# A helical minibinder against an archaeal transcription elongation factor

The binder covered a C-terminal helix of a transcription elongation factor from the TACK group, along with neighbouring loops. This surface mixed aromatic and aliphatic side chains with acidic patches on the helix and lysines in the loops.

Target: MCIVGRRRRKKIVKVYKPKIPKIFTCPVCGSKSLNITINRKDGNAYVKCANCKLEWSTNVKSYEETIDIYHKLFDEYIDRLE

Starting binder: SPEVEEVIRKIEEFIKELEEIMKKFDDDEVKYFAKATIKTARKIIKKVKKKGKSNPETIQKLMDIMSRFFQAFKEFMKD

In silico complex, binder last:
Amino acid sequence: MCIVGRRRRKKIVKVYKPKIPKIFTCPVCGSKSLNITINRKDGNAYVKCANCKLEWSTNVKSYEETIDIYHKLFDEYIDRLE
Amino acid sequence: SPEVEEVIRKIEEFIKELEEIMKKFDDDEVKYFAKATIKTARKIIKKVKKKGKSNPETIQKLMDIMSRFFQAFKEFMKD
Repeated sequence: MCIVGRRRRKKIVKVYKPKIPKIFTCPVCGSKSLNITINRKDGNAYVKCANCKLEWSTNVKSYEETIDIYHKLFDEYIDRLE
Repeated sequence: SPEVEEVIRKIEEFIKELEEIMKKFDDDEVKYFAKATIKTARKIIKKVKKKGKSNPETIQKLMDIMSRFFQAFKEFMKD
């Protein structure tokens, strides 16, 4: 059995290498103060900037992560620019 | 317009830098983040072209958005 050379973390090594930020740069004020929280039970994501007090929420699909919510915020902000 | 063309060139340079980073790192999350950022960058180019003679203030805001994305990506790559 090849289990001796197999460690469960082999499949998760990729997960440990990349460091998706826990605090994001706010699109409105440019400060590194944007928190993104995902509530999997409700299927919602909540975004708040500690500096400029931006608040935003959106629906989240089961496969979406904080980086996907971050991009949704930018898409919304870009769409609102006249 | 020369201002619009300059903005587009700067965004394209940003995209090229992201593409080079994707080639250097064989990592799914780096590639995912870079691909998503490139998609947003192309959306910005499209909006800049659609507006044509857009207000310079709006064009600057789009450039600021791109700079903030690039900064976020660079911070991701630090650690």

Every structure and binding effect described here was computed, not measured. Each design was built on the best one so far, called the parent.

## 1. R68T

Binder R68, in helix 3, lay against target T25, P27 and G30 and hydrogen-bonded to the backbone of P27 and V28. With R68T, predicted binding held steady, and the parent stayed. Threonine only grazed target T25, C26 and Y70, suggesting that the arginine's bonds had brought little net benefit.

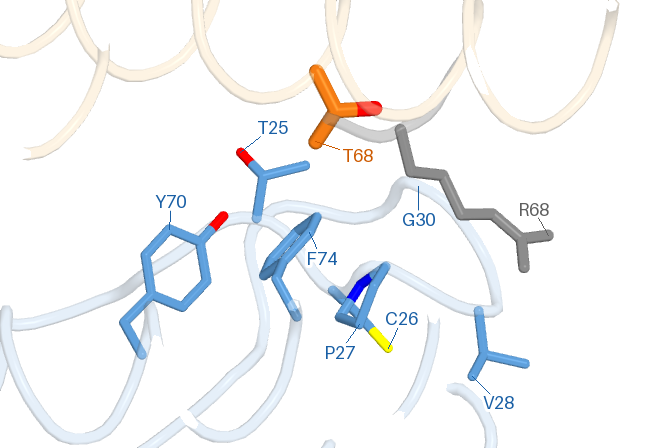
R68T near target T25, P27 and G30, with the old side chain gray, the new one orange and target residues blue. Throughout, dashed lines are the polar contacts of just the one model drawn; only those that persist from model to model count as bonds in the text.

## 2. A72F

Binder A72, in helix 3, touched target Y70. A72F did not move predicted binding and was set aside. The ring reached target P21, F24, I67 and Y70, but binder Y32 lost I67 and F76 lost P21, so it may only have redistributed the packing.

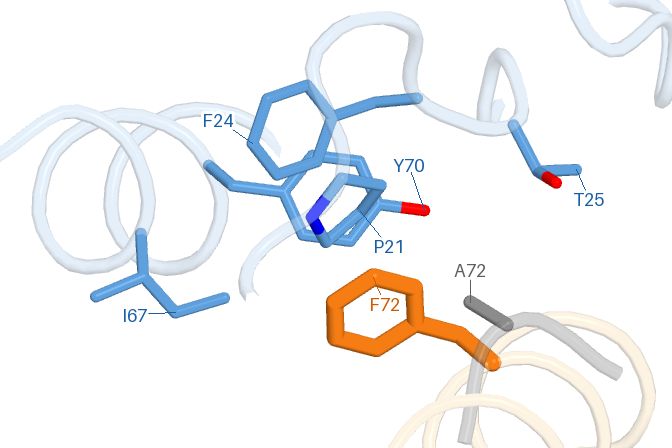
A72F with target P21, F24, I67 and Y70.

## 3. K51R

Binder K51, in helix 2, rested on target E82. Modelling placed K51R level with the parent, which stayed. Arginine preserved the charge but only brushed target L81 and E82.

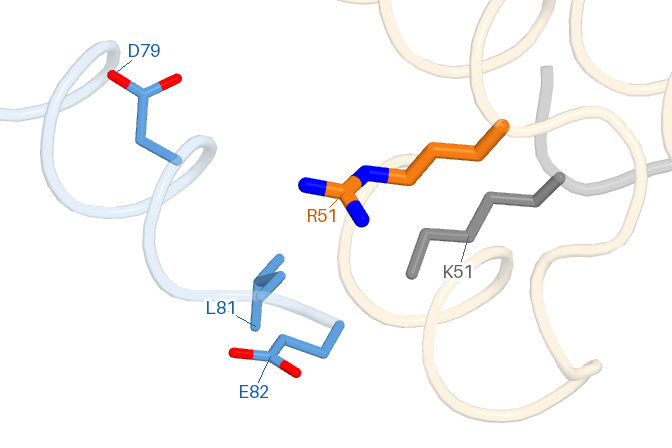
K51R beside target L81 and E82.

## 4. D28M/F33Y

In binder helix 2, D28 had no lasting target contact, while F33 met target I67 and H71. Should the binder carry D28M/F33Y, its affinity was expected to stay about the same, and neither was kept. M28 also stayed clear of the target, while Y33 exchanged target H71 for P21, apparently an even trade.

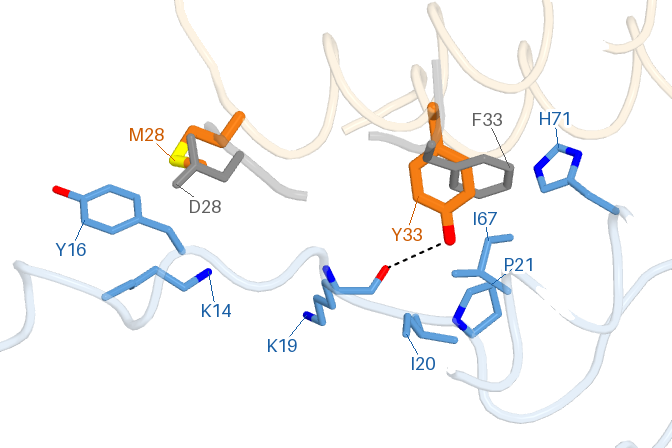
D28M/F33Y with target residues including P21, I67 and H71.

## 5. K47E

Binder K47, in helix 2, lay against target I78. With K47E, modelled binding was essentially unchanged, and the parent stayed. Glutamate still touched I78, and any repulsion from nearby target D79 seemed too small to matter.

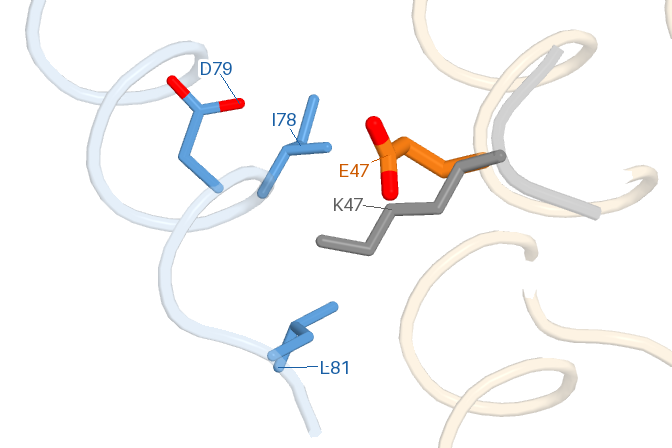
K47E near target I78, D79 and L81.

## 6. A36G/R68I

Binder A36, in helix 2, touched target H71, and R68 lay on the target loop around P27. A36G/R68I improved predicted binding and became the parent. Glycine scarcely met H71, while isoleucine packed against target T25 and F74. Extra room at the histidine or better hydrophobic cover could have helped, but neither replacement was tested alone.

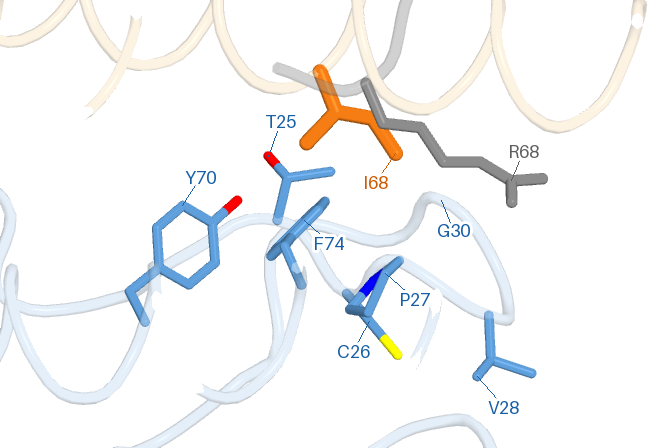
R68I with target T25, P27 and F74.

## 7. G36D

Binder G36 made only glancing contact with target H71. Modelling placed G36D below the parent, and glycine stayed. No reliable bound arrangement emerged. A larger, charged side chain may have fitted poorly so near H71 and the acidic target D68.

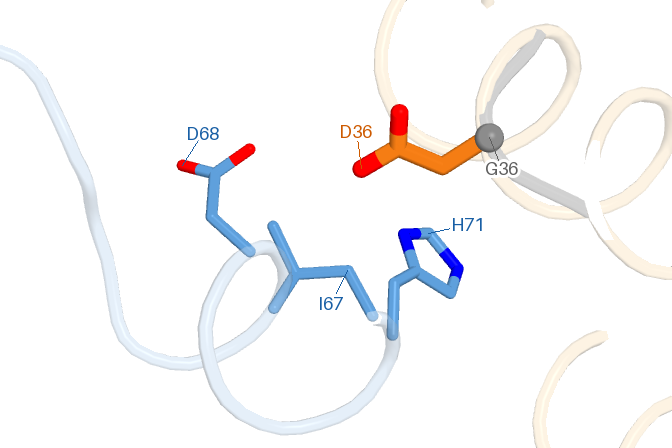
G36D laid onto the parent's pose, near target I67, D68 and H71.

## 8. K78E

Binder K78, in helix 3, had no persistent target contact. Should the binder carry K78E, its affinity was predicted to hold steady, so the parent stayed. Glutamate found no partner either, which probably explained the indifference to charge.

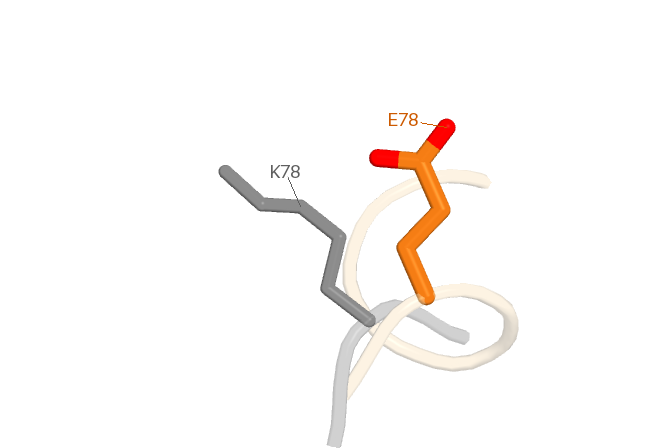
K78E, with no target residue close enough to be drawn.

## 9. E29D/F76Y

Binder E29, in helix 2, touched target P18, and F76, in helix 3, covered target K19 and I20. With E29D/F76Y, computed binding remained about the same, and the pair was dropped. The shorter aspartate lost P18, while tyrosine reproduced the old ring's contacts.

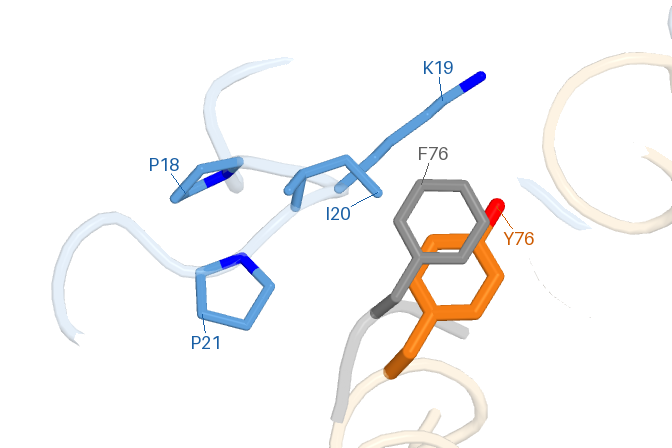
F76Y against target P18, K19, I20 and P21.

## 10. D27Y/E29S

Binder D27, in a loop, had no stable target contact, while E29 touched target P18. D27Y/E29S left predicted binding where it was and was not adopted. Tyrosine reached target Y16 and K17, but serine only skimmed P18 and I20, so gain and loss may have cancelled.

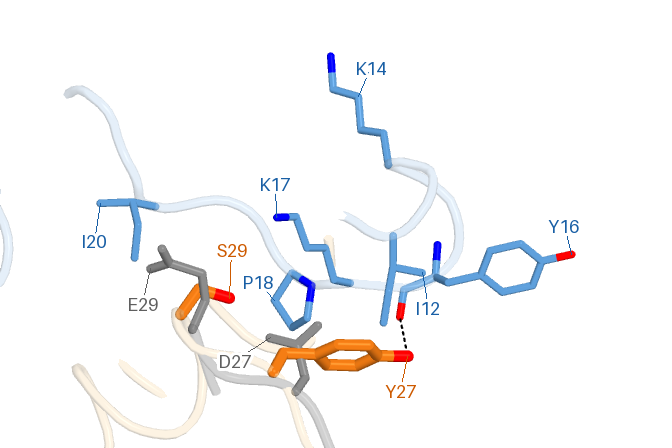
D27Y/E29S near target Y16, K17, P18 and I20.

## 11. K43I/F76E

Binder K43, in helix 2, touched target I78 and formed a salt bridge with target D79, while F76 covered target K19 and I20. Modelling ranked K43I/F76E below the parent, which stayed. The complex could not be placed with confidence. Either losing the salt bridge or putting a charge on a hydrophobic patch could have been responsible.

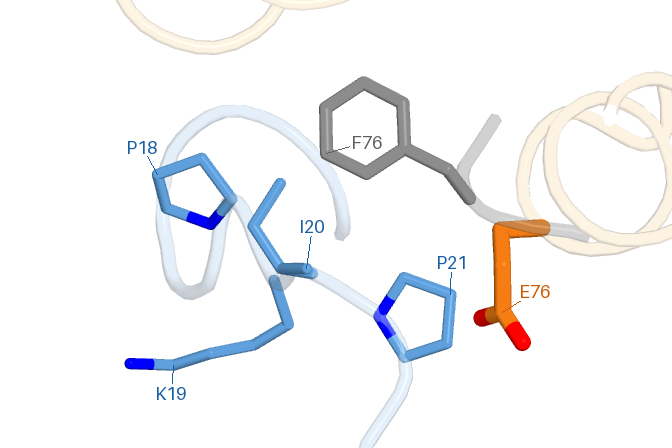
F76E laid onto the parent's pose, near target P18, K19, I20 and P21.

## 12. K61N

Binder K61, in helix 3, lay against target L81. Should the binder carry K61N, its affinity was expected to fall, so lysine stayed. Asparagine still touched L81, and the contacts did not explain the decline.

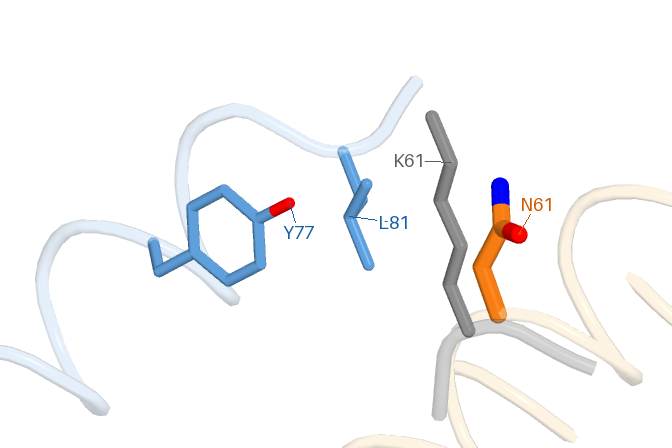
K61N beside target Y77 and L81.

## 13. D79S

Binder D79, the last residue, had no steady partner on the target. With D79S, predicted binding improved, and this design became the parent. Serine hydrogen-bonded to the backbone of target K19, and binder A72 packed on target Y70. The new bond plausibly secured the binder's tail to the loop.

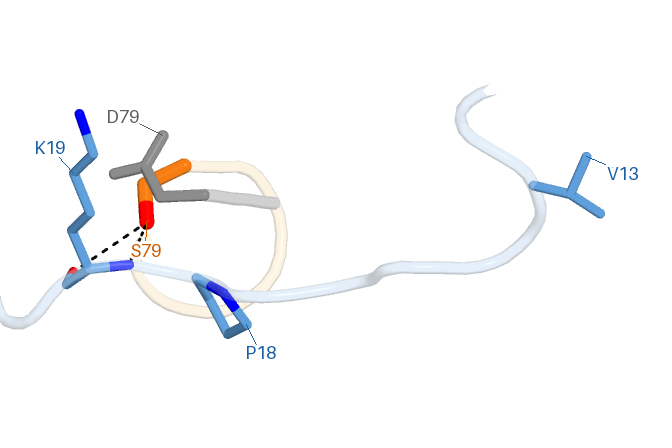
D79S near target V13, P18 and K19.

## 14. T58W

Binder T58, in helix 3, lightly touched target L81 and E82. T58W greatly impaired predicted binding and was discarded. Tryptophan packed on L81, but binder K43 lost its contacts with target I78 and D79, and K47 lost its hydrogen bond to the I78 backbone. The bulky ring probably pushed the end of the target helix away.

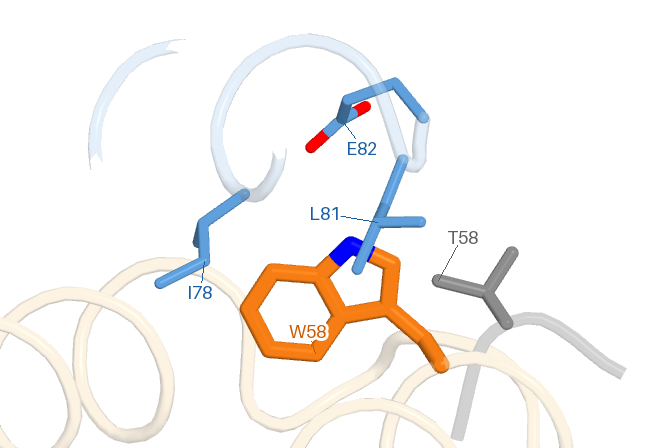
T58W with target I78, L81 and E82.

## 15. F69L

Binder F69, in helix 3, contacted target Y70, H71 and F74. Modelling placed F69L far above the parent, and it was carried forward. Leucine touched only F74, yet binder F33 now packed on H71 and binder T37 hydrogen-bonded to it. The smaller side chain seemingly let helix 2 settle against the histidine.

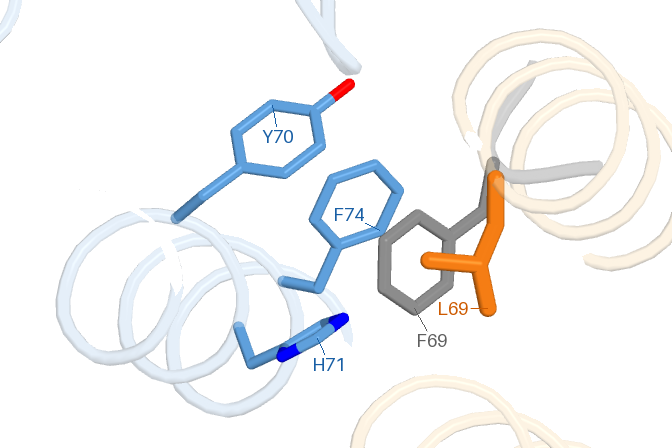
F69L facing target Y70, H71 and F74.

## 16. F33M/F76I

Binder F33 now touched target I20, I67 and H71, and F76 covered target P18, K19 and I20. Should the binder carry F33M/F76I, its affinity was predicted to hold steady, and the parent stayed. Methionine touched P18, and isoleucine met P18, I20 and P21. Non-aromatic hydrophobic residues appeared adequate here.

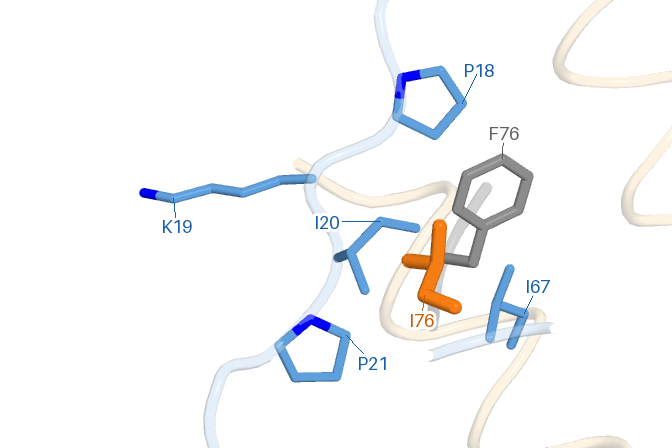
F76I with target P18, K19, I20 and P21.

## 17. Y32R/F76I

Binder Y32, in helix 2, packed on target I67 and D68 and hydrogen-bonded to D68, while F76 covered target P18 to I20. With Y32R/F76I, predicted binding deteriorated, and both were dropped. Arginine formed a salt bridge with D68 and bonded to the target Y63 backbone but gave up I67, while isoleucine touched I20 and P21. Since F76I had been tolerated alongside F33M, losing the tyrosine's packing was the likelier cause, though it was not isolated.

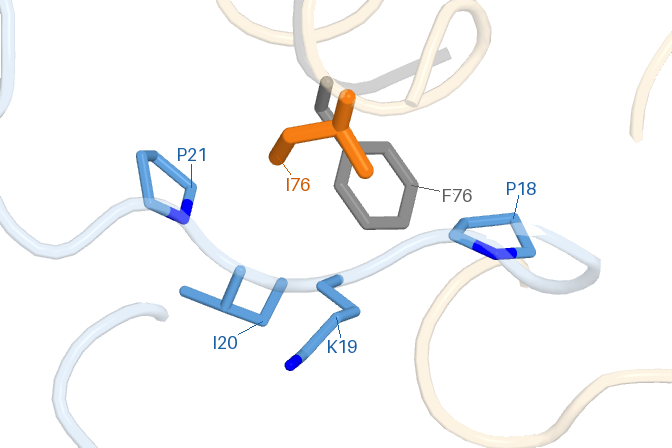
F76I near target P18, K19, I20 and P21.

## 18. T58L

Binder T58 by now touched target E82 and hydrogen-bonded to its backbone. T58L did not shift predicted binding, so threonine stayed. Leucine gave up that bond but packed on target L81 and E82, apparently fitting where tryptophan had been too large.

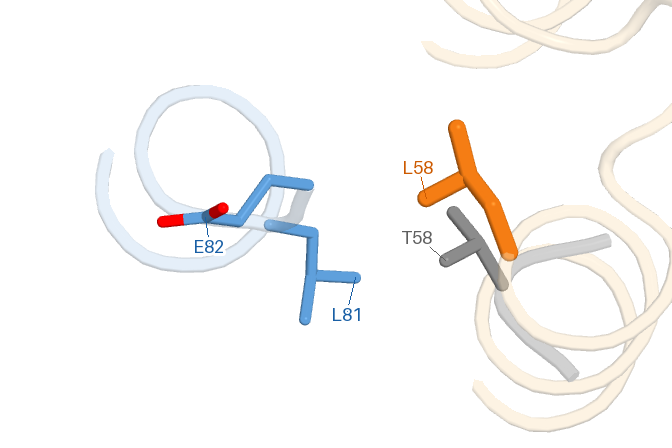
T58L beside target L81 and E82.

## What the target asked of a binder

The best design carried A36G/R68I/F69L/D79S and was predicted to bind far better than the starting one.

Final binder: SPEVEEVIRKIEEFIKELEEIMKKFDDDEVKYFAKGTIKTARKIIKKVKKKGKSNPETIQKLMDIMSILFQAFKEFMKS

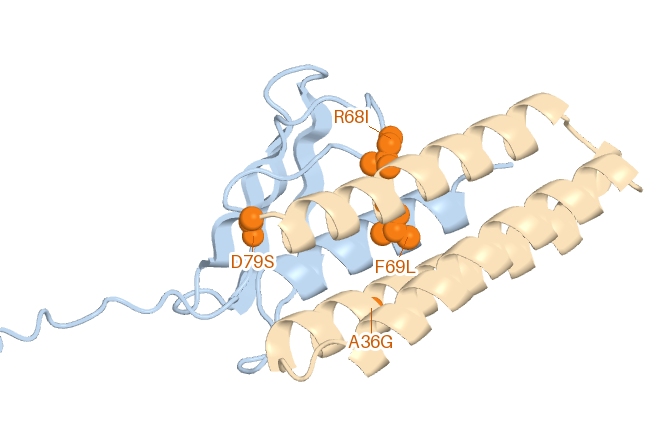
The final complex, with the target pale blue, the binder pale orange and the side chains that differ from the start as orange spheres.

The predictions favored aliphatic cover for target F74, Y77, I78 and L81, supplied by binder I44, L62, I65, I68 and L69. Leucine clearly outperformed phenylalanine at binder position 69, probably by leaving target H71 open to binder F33 and T37. A small residue suited binder position 36, and a hydrophobic one suited position 76, against the target loop from P18 to I20.

Around this core, the favored design had binder Y32 on target I67 and D68, K43 paired with target D79, K61 on target L81, and S79 bonded to the target K19 backbone. The predictions argued against aspartate at binder position 36, tryptophan at 58 and asparagine at 61, and against the pairs K43I/F76E and Y32R/F76I. Added contacts alone were a poor guide to predicted binding, which seemed to depend more on whether a side chain left room for its neighbours to fit.